# Substitutions in a minibinder against a DksA/TraR zinc finger protein

The starting design is a helical minibinder of 77 residues, set against a largely helical surface of a DksA/TraR C4-type zinc finger protein from Actinomycetes.

Target sequence: MSLDVTRVEPHPHEARQRLEHARRSRLAQLEALAGTGRTSEDHLLSEQRTAMERTLGEIEEAFTRVENGTYGTCLGCAKPIPAERLEILPYTRFCVACQRRAT

Starting binder sequence: SILEYIEHFQKGKGISATALADQLLAFAIKHGDEKLERVAYKIMRLAIKAFDEGINLLPEIMEKVEEARKIAEEILN

The predicted pose of the binder on its target:
Amino acid sequence: MSLDVTRVEPHPHEARQRLEHARRSRLAQLEALAGTGRTSEDHLLSEQRTAMERTLGEIEEAFTRVENGTYGTCLGCAKPIPAERLEILPYTRFCVACQRRAT
Amino acid sequence: SILEYIEHFQKGKGISATALADQLLAFAIKHGDEKLERVAYKIMRLAIKAFDEGINLLPEIMEKVEEARKIAEEILN
Repeated sequence: MSLDVTRVEPHPHEARQRLEHARRSRLAQLEALAGTGRTSEDHLLSEQRTAMERTLGEIEEAFTRVENGTYGTCLGCAKPIPAERLEILPYTRFCVACQRRAT
Repeated sequence: SILEYIEHFQKGKGISATALADQLLAFAIKHGDEKLERVAYKIMRLAIKAFDEGINLLPEIMEKVEEARKIAEEILN
């Protein structure tokens, strides 16, 4: 059992746990924002809602990568995403360098 | 602006710690600032722990947010 060319550092169980935590957290925050609907004159709260909805989509895409065995590999350069980054941003598609280019 | 996000969070104006950490991380990556990136990771880790364990870590989060604020001001200088 040797490592393949693309290292997938996190085990699928750990990746699913982190993705589930991120999803629960974002859904809870989105629900709280919905309860403040008439205060949307604050553009930062409106941007926060939109960003959370976008992140939920990224989380679902990340679940798919876990299931098809490609999780943890940068979609921009095909190198492993550092474990510290995946711990905090389990839904990320990119390493830092590729994320900077995508921005 | 990133400083506006920080101010909203510090004043309790509805910005969550995870939303702020996301914005700080994007700002840090854009400017290539590894120190701010590390602080943003710490904020996110605290926010995840607080949510997962149902505990109040606001004092610890606020300390890191003030640290992030100082770094962001230096970048924007």

All structures and binding effects here are computed estimates, untested by experiment.

In binder helix 1, E4, Y5 and H8 gather around target L44, with hydrogen bonds from Y5 to target E47 and from H8 to target D42. In the following loop, I15 rests against target L44 and L45, while G14 and S16 bond to target Q48. Helix 2 pairs D22 with target R26 and Y91. Helix 3 surrounds target I88 with Y41, M44 and R45, then places F51 and D52 beside the target helix bearing H21.

Each variant is compared with its parent sequence, the best design so far.

## E to A at position 37

This variant is predicted to keep the parent's affinity. Binder E37 only grazes target V96, and alanine makes no lasting contact, so there is apparently little to lose. The parent retains E37.

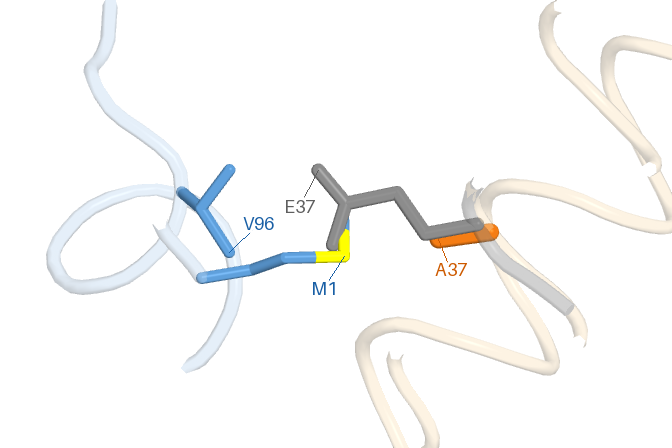
E to A at position 37 near target V96, with the old side chain gray, the new one orange and target residues blue. In every panel, a dashed line is a polar contact in that particular model; the text follows the consensus of the predictions, so the two can differ.

## I to L at position 15

Predicted affinity turns out much lower. Binder I15 lies against target L44 and L45, whereas the leucine variant cannot be placed reliably. Both side chains are hydrophobic and equal in size, which suggests that this loop depends on the branching of isoleucine. I15 stays.

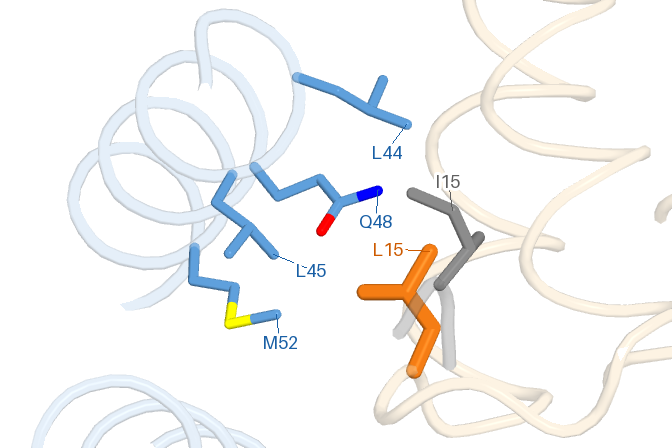
I to L at position 15, with target L44, L45, Q48 and M52.

## H to Q at position 8

The computed verdict is sharply worsened binding. Binder H8 both bonds to target D42 and leans on L44, and with glutamine no dependable binding arrangement emerges. An amide can form hydrogen bonds but may lack the packing surface of the ring. H8 stays.

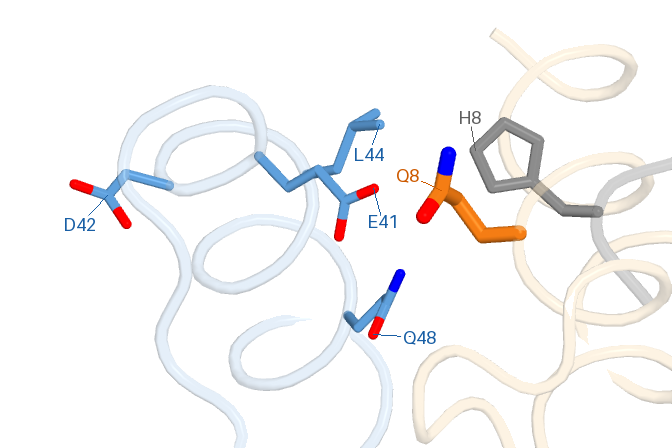
H to Q at position 8, with target E41, D42, L44 and Q48.

## E to T at position 4

This substitution is likely to be very detrimental to binding. Threonine still touches target L44, as glutamate does, but binder H8 loses its bond to target D42, and I15 separates from target L44 and L45. A beta-branched residue may sit poorly in helix 1 and shift its neighbors. E4 is retained.

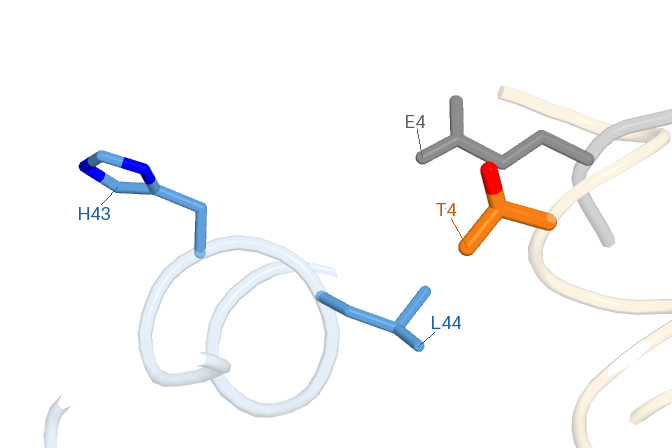
E to T at position 4, with target H43 and L44.

## K to H at position 13

Against the parent, modeled affinity is lower. Binder K13 merely brushes target D42 and L45, and histidine holds no steady contact. The H8 bond to target D42 and the I15 contact with target L45 also disappear, so lysine may support the loop indirectly. K13 remains.

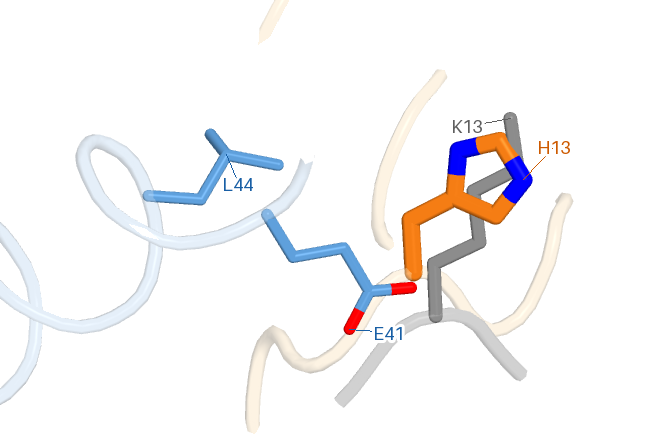
K to H at position 13, with target E41 and L44.

## D to I at position 52

This variant is predicted to gain affinity. Isoleucine keeps aspartate's packing against target H21 while giving up its hydrogen bond, and binder F51 loses touch with target A28. A nonpolar surface may serve H21 better from this position than a charged group does. I52 enters the parent sequence.

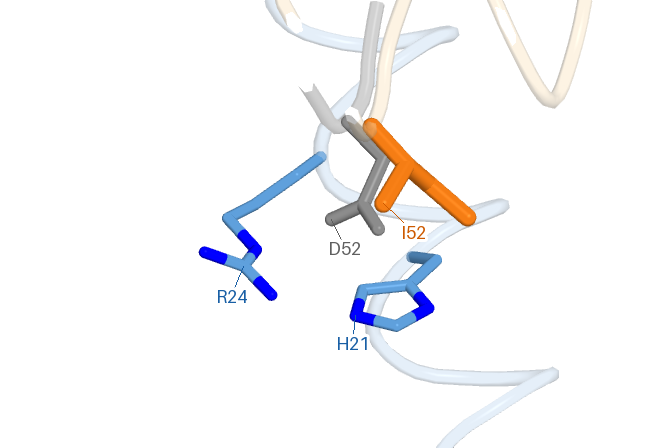
D to I at position 52, with target H21 and R24.

## H to N at position 8

Computed affinity turns out far lower. Histidine's contacts with target D42 and L44 give way to a complex too uncertain to interpret. Neither amide replaces histidine, strengthening the inference that the ring matters. H8 is kept.

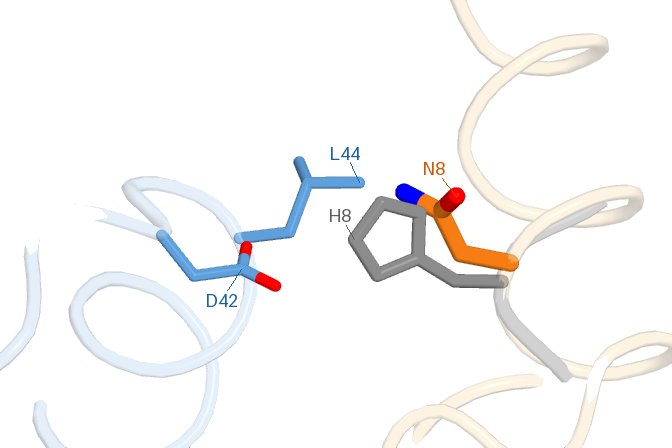
H to N at position 8, laid onto the parent's pose, with target D42 and L44.

## Y to H at position 5

The modeled verdict is greatly worsened binding. In the current parent, Y5 rests on target L44. Histidine instead bonds to target E47 and touches Q48. Binder K13 gains a salt bridge to target E41, but H8, G14 and I15 lose their respective links to target D42, Q48 and L44. The new contacts seem a poor exchange for that network, and Y5 stays.

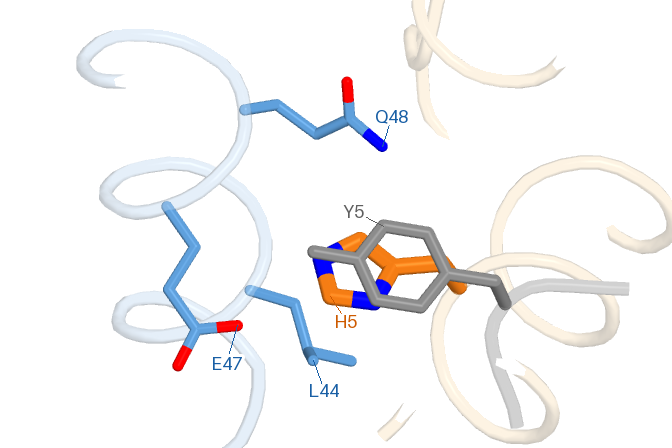
Y to H at position 5, with target L44, E47 and Q48.

## F to V at position 51

This substitution is expected to harm binding severely. Binder F51 lies across target R24 and S25, while the valine variant has no trustworthy placement. Valine may be too short to reach that helix. The parent is unchanged.

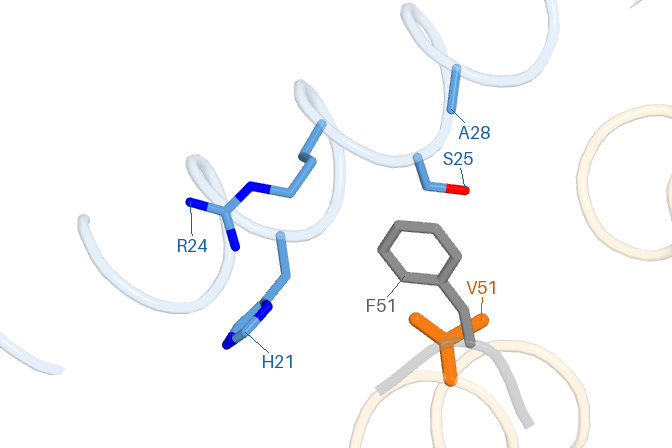
F to V at position 51, with target H21, R24, S25 and A28.

## D to E at position 22

Relative to the parent, predicted affinity is higher. Glutamate preserves the salt bridge to target R26 and adds a hydrogen bond to target Y91, which aspartate makes in the starting design but not in this parent. The extra methylene probably helps it reach both partners. E22 is carried forward.

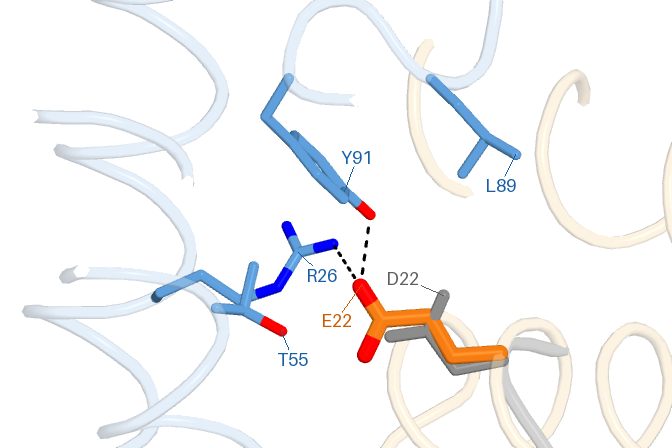
D to E at position 22, with target R26, T55, L89 and Y91.

## F to E at position 51

This variant is expected to gain affinity. In place of phenylalanine's packing on target R24 and S25, glutamate bonds to target H21, S25 and Q29 and rests against H21. This polar patch appears to reward a hydrogen bond acceptor with enough reach, neither of which valine offers. E51 joins the parent sequence.

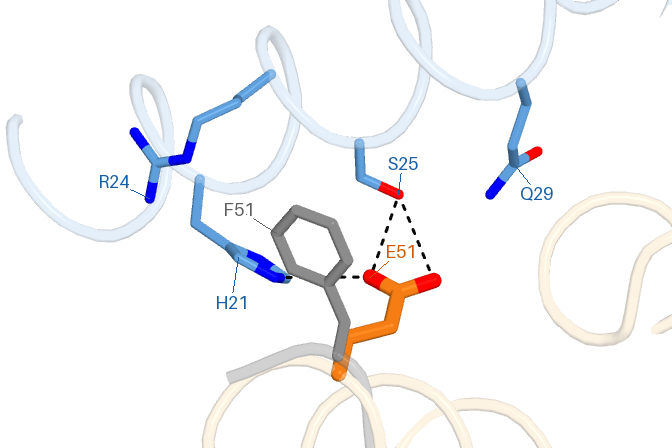
F to E at position 51, with target H21, R24, S25 and Q29.

## E to R at position 51

Modeled affinity turns out much lower. Arginine touches target S25 and Q29 but bonds only to S25, and the contact with H21 is gone. Length alone is apparently insufficient, and a positive charge may be unwelcome near target R24. E51 stays.

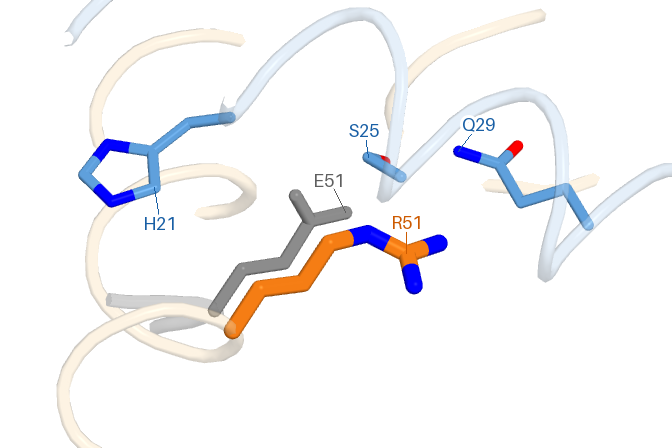
E to R at position 51, with target H21, S25 and Q29.

## Y to F at position 5

The predicted verdict is steady binding. Phenylalanine covers target L44 as tyrosine does, although binder I15 no longer packs against target L45, nor E51 against target H21. Taken with the histidine variant, this suggests that the hydrophobic ring matters more than the hydroxyl. The parent keeps Y5.

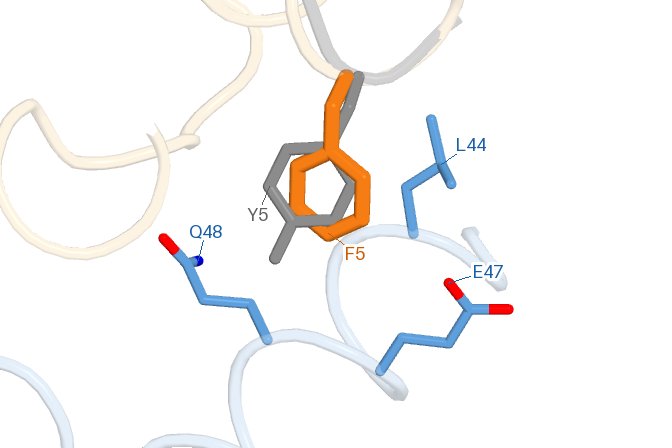
Y to F at position 5, with target L44, E47 and Q48.

## Y to D at position 41

This substitution is predicted to be neutral for binding. Binder Y41 contacts target E84, R85 and I88 and bonds to R85, whereas aspartate touches only I88. Binder R45 trades its salt bridge with target E84 for a bond to that residue's backbone. Tyrosine's additional contacts seem dispensable, but without a gain Y41 stays.

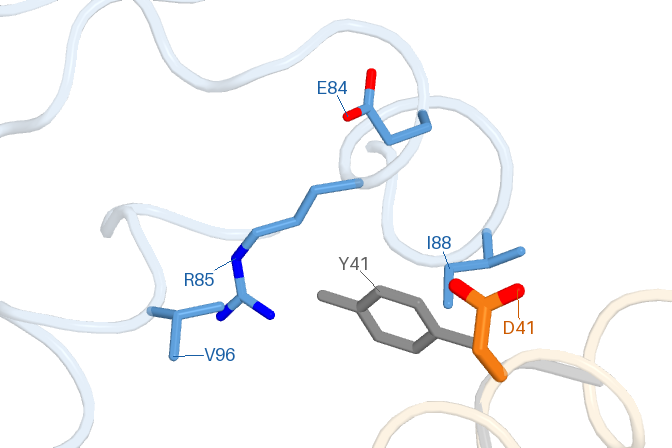
Y to D at position 41, with target E84, R85, I88 and V96.

## E to Q at position 22

Compared with the parent, computed affinity is similar. Glutamine replaces the salt bridge to target R26 with a hydrogen bond, keeps the bond to Y91 and loses the one E22 now makes to T55. Binder S16 gains packing against target Q29. Across aspartate, glutamate and glutamine, reach appears to count for more than charge. E22 remains.

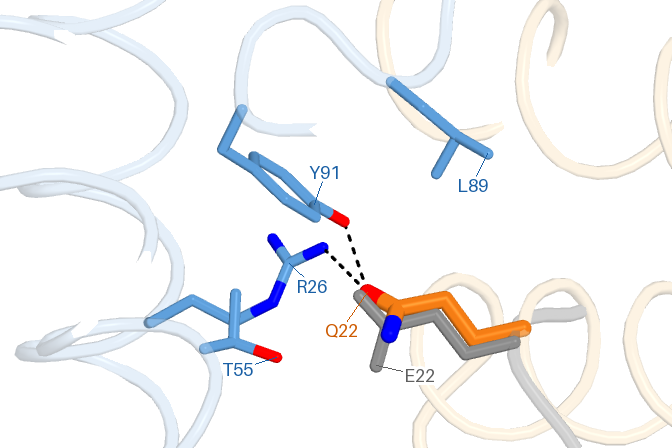
E to Q at position 22, with target R26, T55, L89 and Y91.

## Y to K at position 41

This variant is predicted to keep the parent's affinity. Lysine gives up target R85, still lies against E84 and I88, and forms a salt bridge with E84. Binder S16 again gains packing against target Q29. Either charge is tolerated here, perhaps because the I88 contact persists. Y41 is retained.

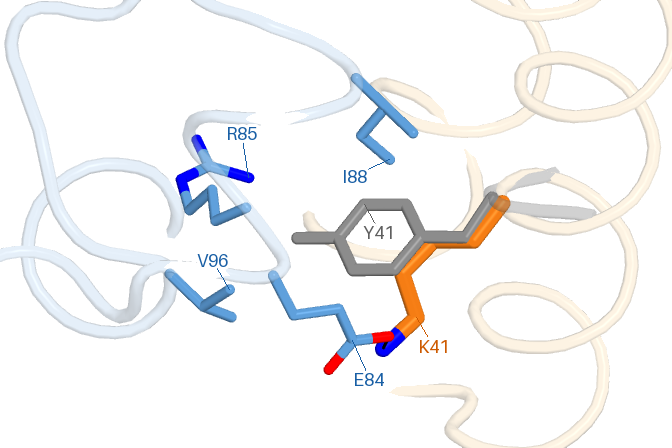
Y to K at position 41, with target E84, R85, I88 and V96.

## The resulting design and what the target favors

The best design combines D to I at position 52, D to E at position 22 and F to E at position 51, and its predicted binding is far better than that of the starting design.

Final binder sequence: SILEYIEHFQKGKGISATALAEQLLAFAIKHGDEKLERVAYKIMRLAIKAEIEGINLLPEIMEKVEEARKIAEEILN

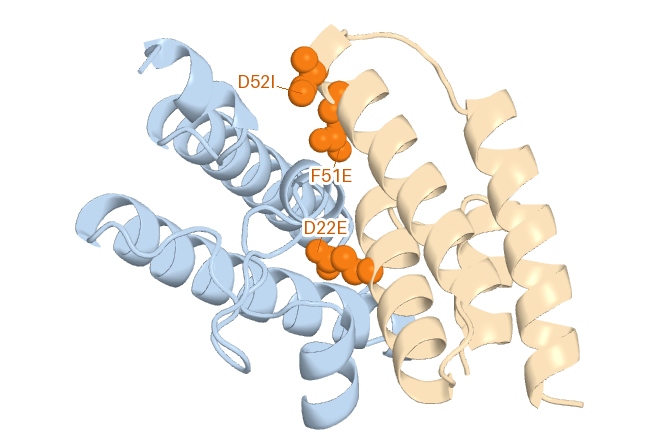
The final complex, with the target pale blue, the binder pale orange and the side chains that differ from the start as orange spheres.

Around target L44, the predictions favor tyrosine or phenylalanine at binder position 5, histidine at 8 and isoleucine at 15, with E4 and K13 left in place. Even conservative substitutions can be costly in this region.

At the polar patches, they favor glutamate or glutamine at position 22, long enough to reach target R26 and Y91, and glutamate at 51 facing target H21, S25 and Q29, with nonpolar isoleucine at 52. Positions 37 and 41 tolerate the substitutions tried. The final model also has binder G14 and S16 bonding to target Q48, L25 and I29 against target L89 and V96 respectively, and M44, R45 and I48 around target I88, though no variant tests these positions.

The predictions argue against threonine at 4, histidine at 5 or 13, amides at 8, leucine at 15, and a short valine or positively charged arginine at 51.